Client: The target is a sulfurtransferase TusA family protein from the Vibrio harveyi group: MGAWMELDTRGYPCPEPVAMTKVKLRHMNYGDSIVVINDTPSCIRDLQRLCTFLDHTLIAVEYNGPIARVTIRKGLEGEDY

The starting antibody Fv, numbered sequentially along each chain, is: VH: EVQLQQSGAELVRPGALVKLSCKASGFTFTSYNMHWVKQRPEQGLELIGWINTRSGETIYDPKFQDKASITADTSSNTAYLQLSSLTSEDTAVYYCARLDQYKLGYWGQGTTLTVSS VL: DIKMTQSPSSMSASLGESVTITCKASRDIGDDLSWYQQKPWKSPKTLIYYTDELDDGVPSRFSGSGSGQDYSLTISSLESDDTATYYCLQTQNDVKTFGSGTKLELK

Predicted structure:
């Protein structure tokens, strides 16, 4: 079963939220998901681009006002891990 | 059942090279990062480094970067730790361990390496 | 690299007492700290992960706390089986580091 974790990156200047997320992804097992919380549009966009660059899967981007919850799964879409 | 089975004790001379193994079973080997940990007699734990078993990428503590080489063989589900230019400071028990995001949740039984002149 | 300062290096305590072991990181580690118990001739065993999450099968008399740079392991109602060496581990960055260890002996 893939583990789930949450990473709040609010309060950090870009590109720090992306760097923080990259470190977490390196530690994670394949098939696990992380929810990254951010409220800066440019950082939220960069988090989404990270998935394509590192071959991870963007599961969802969910907003509550200016706050986004970006769910990323480590590994390629459709792969069993 | 998750198991990490390490190779047997080694007695080697200074200056030699040794390769320790950690055979995994009970889980998908390429889904987890594998770590190597050193413990000198009556000393604490030191993390040597770790490998992404799927990509082969490795990360080392700088103090071990010129001493240790970590590899993985996905066909045999085995991680390896190679130690070079052995000295008495390398006499230790070496553990492999699997990281489960937040914790080193599964450990091998340890391999004792003795470097003796 | 993140330095972990663990204290005390050793301690003695009586059955039924409570003890606290501390780890201080050289920078904020975002709760990415776990605690391990090691008995002689045995592999380490996870007690606590992510600061305060109790691992499966670990008695509730073990508890973790902390944030930022400062973290603690508390063992209440000490039992003889708690004689061991305890280590913290930070996993916030790629170079993971253990504390130096705390030997706990029961009087």

Consultant: All structures and binding effects here are computed predictions, not laboratory measurements.

Client: What comes of the first trial, heavy-chain D100E and Y102F with light-chain D94Q?

Consultant: Predicted binding is greatly reduced, and the complex cannot be modelled reliably. Originally, heavy-chain Asp100 grazes target Asn29, Tyr102 rests on target Met5, and light-chain Asp94 forms a salt bridge with target Arg26. Neutral glutamine cannot keep that bridge, which may contribute.

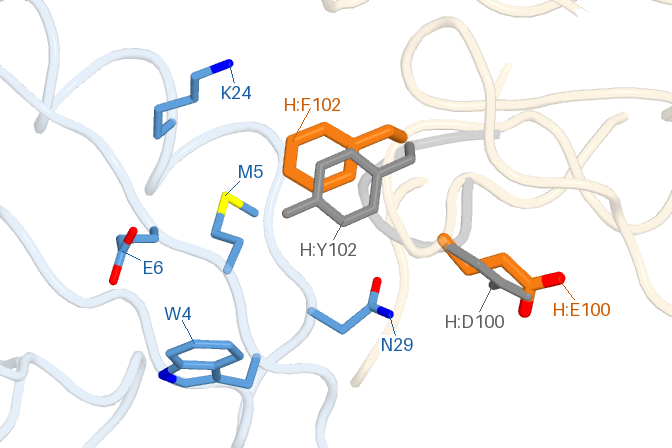
Heavy-chain Y102F and D100E overlaid on the earlier pose near target Met5 and Asn29, with old side chains gray, new orange and target residues blue. Each close-up shows one of several predicted models, with close polar atoms joined by dashes; some don't hold up in repeat predictions, and the text doesn't count them.

Client: And heavy-chain Y102E with light-chain T91I and D94I?

Consultant: Predicted affinity falls steeply, with no dependable pose. Light-chain Thr91 hydrogen-bonds to target His27 through its backbone, which isoleucine could also do. Likelier costs are losing the Arg26 bridge and putting a charge beside hydrophobic Met5.

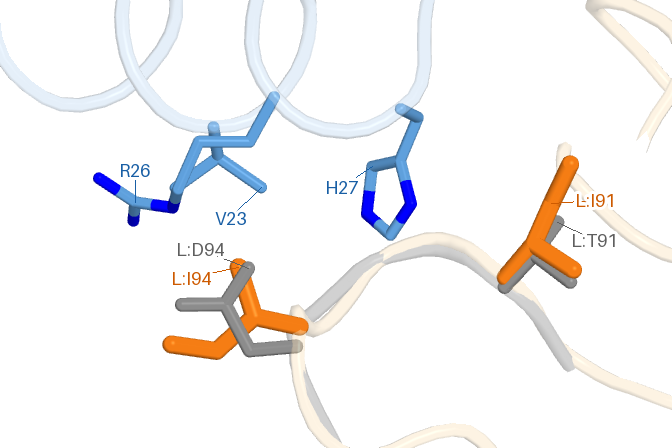
Light-chain D94I and T91I overlaid on the earlier pose near target Arg26 and His27.

Client: What about heavy-chain Y32V and light-chain N93Y?

Consultant: Predicted binding is reduced. Valine lies against target Asn29 as tyrosine does, and heavy-chain Asp100 gains a hydrogen bond there. But light-chain Asn93's backbone bond to target His27 gives way to a glancing contact, possibly outweighing that gain.

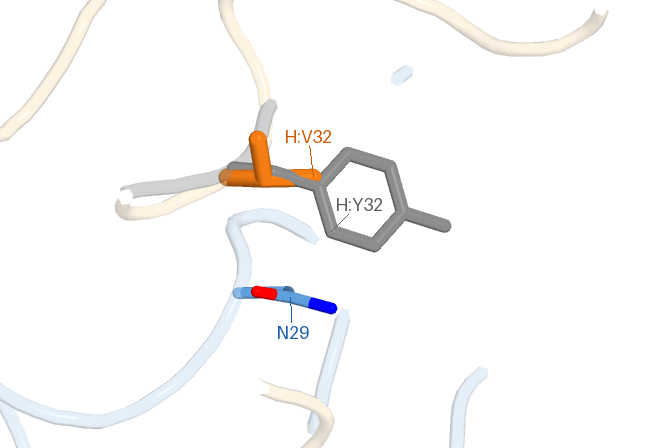
Heavy-chain Y32V beside target Asn29.

Client: Suppose we combine heavy-chain Y32W and N52F with light-chain D94F?

Consultant: Predicted affinity drops sharply, and the pose is uncertain. Tryptophan adds bulk by target Asn29, while the phenylalanines can supply neither heavy-chain Asn52's hydrogen bond to target Tyr30 nor the Arg26 bridge.

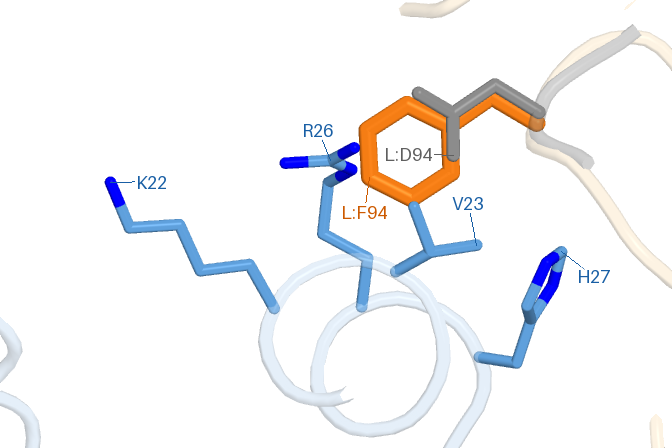
Light-chain D94F overlaid on the earlier pose near target Arg26 and His27.

Client: How do heavy-chain D100E and Y102L fare?

Consultant: Predicted binding is improved, making this the working design. Glu100 still only grazes target Asn29, but Leu102 contacts both Met5 and His27, where tyrosine contacts Met5 alone. A compact hydrophobic side chain may fit better, although heavy-chain Asn33 loses its bond to His27's backbone and Gln101 leaves Met5.

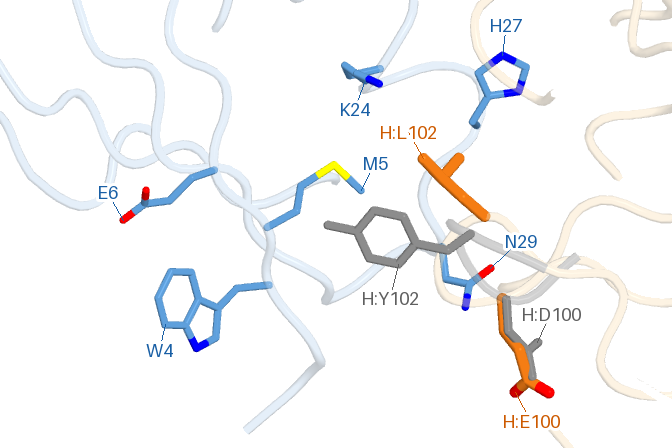
Heavy-chain Y102L and D100E near target Met5, His27 and Asn29.

Client: Next, heavy-chain T30V, S31F and L99Y?

Consultant: A large fall in predicted affinity. Position 30 stays marginal. Phe31 keeps serine's backbone bond to target Tyr30 and adds packing on Tyr30 and Tyr81. Tyr99 remains on target His27 and gains a backbone bond to Asn29. Heavy-chain Arg54 trades Tyr81 for a salt bridge with target Glu79, and Leu102 leaves His27, so the added bulk may displace useful contacts.

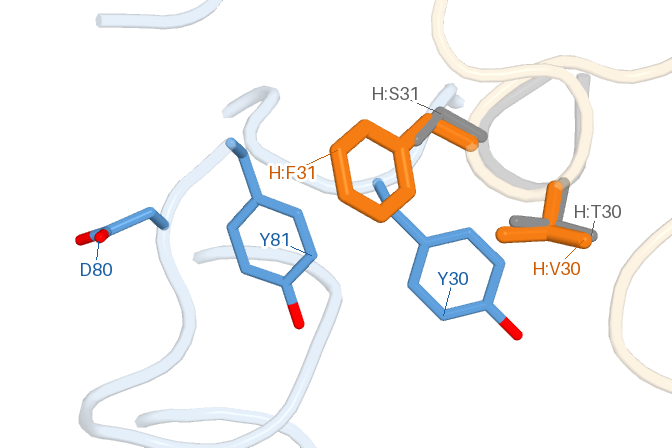
Heavy-chain S31F and T30V near target Tyr30 and Tyr81.

Client: What happens with heavy-chain S31D and light-chain K96R?

Consultant: Predicted binding is much reduced, without a trustworthy pose. In the working design, light-chain Lys96 lies against target His27 and hydrogen-bonds to it. Arginine's broader tip may fit poorly, or aspartate's charge may be unwelcome by target Tyr30.

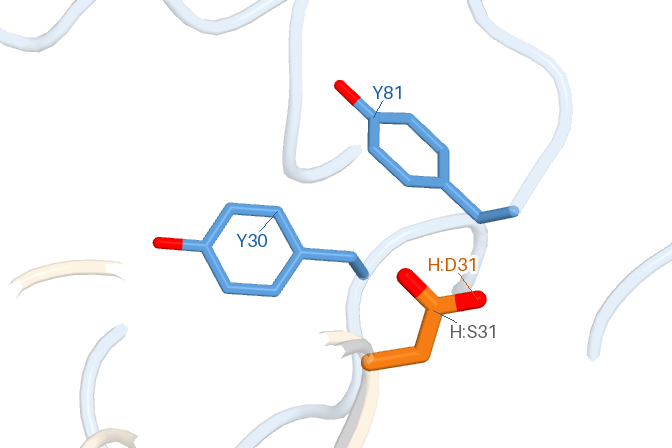
Heavy-chain S31D overlaid on the earlier pose near target Tyr30 and Tyr81.

Client: And heavy-chain S31T and E57L with light-chain D94S?

Consultant: Predicted affinity falls a long way, leaving the pose unresolved. Threonine adds branching by target Tyr30. The other changes strip negative charge from around target Arg26, which heavy-chain Glu57 brushes and light-chain Asp94 bridges, plausibly the larger cost.

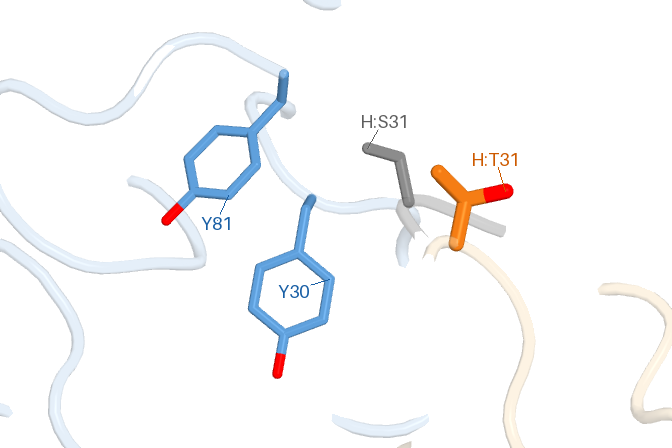
Heavy-chain S31T near target Tyr30 and Tyr81.

Client: How about heavy-chain Q101A and K103P?

Consultant: Predicted binding is severely reduced, and no reliable pose emerges. Alanine shortens a side chain resting on target Ala3. Lys103 has no consistent target contact, but proline could distort this CDR-H3 loop.

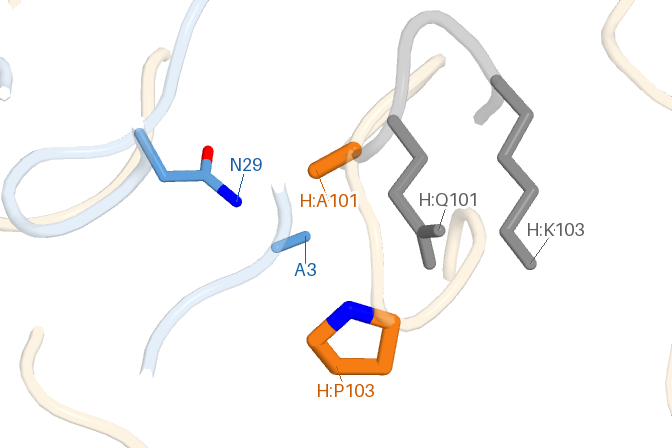
Heavy-chain Q101A and K103P overlaid on the earlier pose near target Ala3 and Asn29.

Client: What follows from heavy-chain N52I and L102Y with light-chain Y50P?

Consultant: Predicted affinity plunges, and the placement is doubtful. Isoleucine cannot make Asn52's bond to target Tyr30, and position 102 reverts to the residue that initially misses His27. Light-chain Tyr50 only skims target Met5, though proline might reshape its loop.

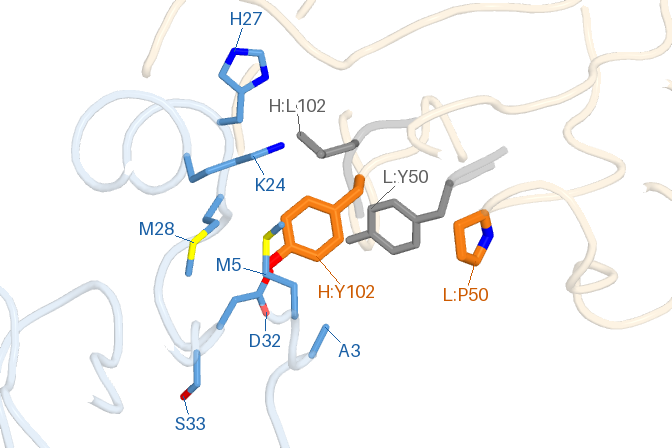
Heavy-chain L102Y and light-chain Y50P near target Met5, Lys24 and His27.

Client: And heavy-chain T30P and L99F with light-chain Y50R?

Consultant: Predicted affinity rises, and all three changes enter the working design. Phe99 replaces leucine against target His27, perhaps offering the ring a flatter partner. Pro30, like threonine, hardly meets target Tyr30. Light-chain Arg50 sits near target Lys24, a normally unfavorable pairing of positive charges, so the contacts don't fully explain the gain.

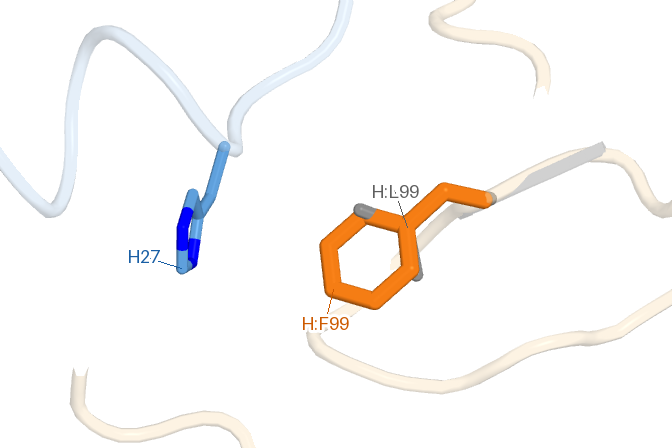
Heavy-chain L99F beside target His27.

Client: What do heavy-chain T28I and W50T do?

Consultant: Predicted binding is heavily reduced, with no credible pose. Thr28 lies against target Tyr81, and Trp50 spans Arg26 and His27. Threonine probably cannot replace that broad aromatic surface, though isoleucine may share the blame.

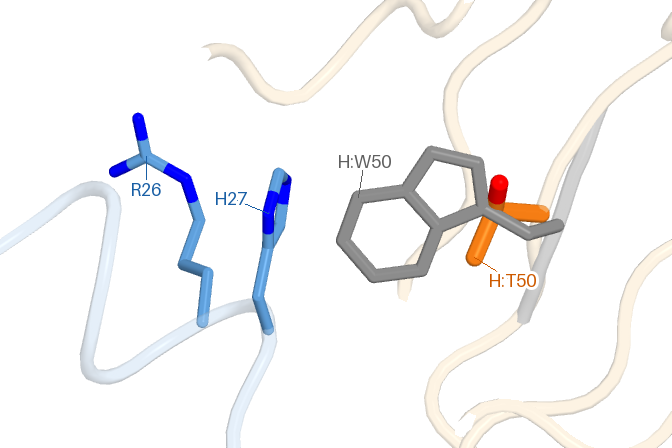
Heavy-chain W50T overlaid on the earlier pose near target Arg26 and His27.

Client: Now heavy-chain P30E and F99W with light-chain R50I?

Consultant: Predicted affinity falls markedly. Glu30 stays peripheral, and light-chain Ile50 loses the like-charge pairing without finding a partner. Trp99 keeps target His27 and adds backbone-mediated bonds to it and Asn29, as does heavy-chain Asn33. Yet Leu102 loses His27, suggesting the larger ring crowds this spot.

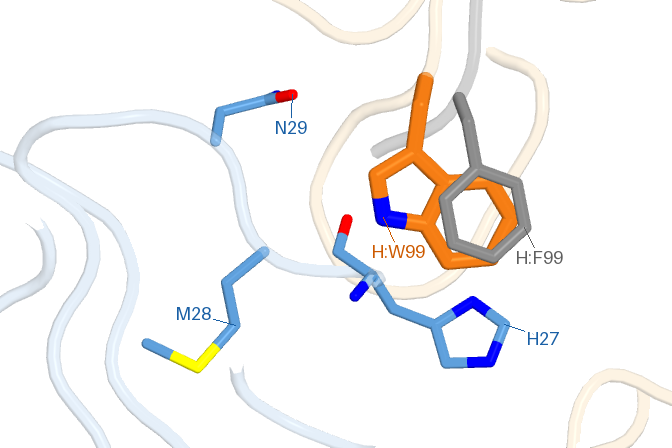
Heavy-chain F99W near target His27 and Asn29.

Client: What about heavy-chain S31L, R54K and F99Y?

Consultant: Predicted binding is greatly reduced. Leu31 keeps the backbone bond and adds packing on target Tyr30 and Tyr81. Lys54 retains Tyr30 but swaps Tyr81 for a Glu79 salt bridge. Tyr99 stays on target His27 and gains a backbone bond to Asn29, while Leu102 again leaves His27. The extra contacts may reflect a shifted, poorer fit.

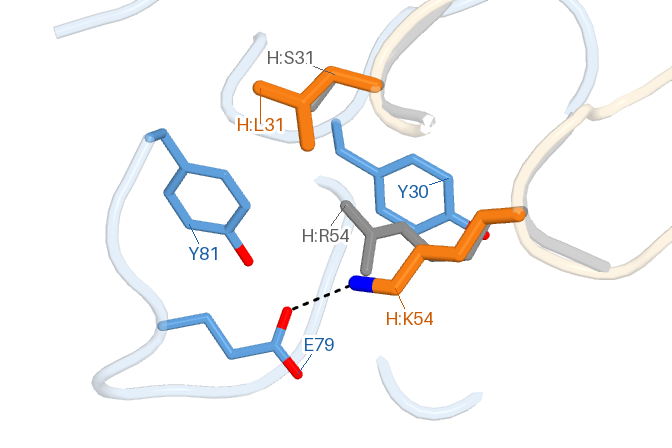
Heavy-chain S31L and R54K near target Tyr30, Glu79 and Tyr81.

Client: And heavy-chain N52A with E100R?

Consultant: Predicted affinity drops substantially. Arg100 presses on target Asn29, which glutamate only grazes, and forms a salt bridge with target Asp32. That apparently cannot offset alanine's loss of the Tyr30 hydrogen bond and Leu102's separation from His27.

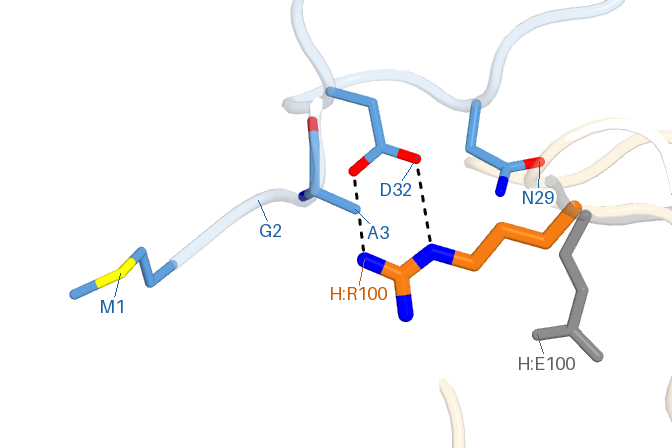
Heavy-chain E100R near target Asn29 and Asp32.

Client: Which design is best overall?

Consultant: The working design with heavy-chain T30P, L99F, D100E and Y102L plus light-chain Y50R. Its interface is confidently modelled, and predicted binding is improved over the start: VH: EVQLQQSGAELVRPGALVKLSCKASGFTFPSYNMHWVKQRPEQGLELIGWINTRSGETIYDPKFQDKASITADTSSNTAYLQLSSLTSEDTAVYYCARFEQLKLGYWGQGTTLTVSS VL: DIKMTQSPSSMSASLGESVTITCKASRDIGDDLSWYQQKPWKSPKTLIYRTDELDDGVPSRFSGSGSGQDYSLTISSLESDDTATYYCLQTQNDVKTFGSGTKLELK

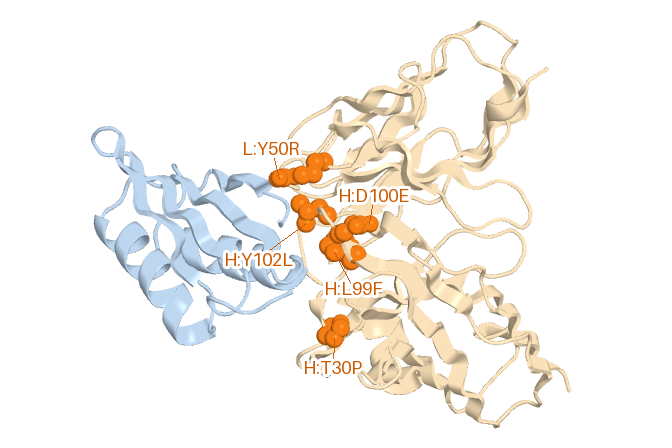
The final complex, target pale blue and binder pale orange, with changed side chains as orange spheres.

Client: So what does this target want?

Consultant: The predictions favor surrounding target His27 with aromatic heavy-chain Trp50 and Phe99, compact hydrophobic Leu102, which also covers Met5, and hydrogen bonds from light-chain Thr91, Asp94 and Lys96. They favor acidic light-chain Asp94 and Asp32 opposite target Arg26 and Lys24. Around target Tyr30, they favor small heavy-chain Ser31, hydrogen-bonding Asn52 and long Arg54, which also reaches Tyr81.

They argue against neutralizing light-chain Asp94, shrinking heavy-chain Trp50, replacing Asn52 with a nonpolar residue, enlarging Ser31 or exceeding phenylalanine's size at 99. Every trial combines changes, so each preference is an inference, and extra contacts alone do not ensure better predicted binding.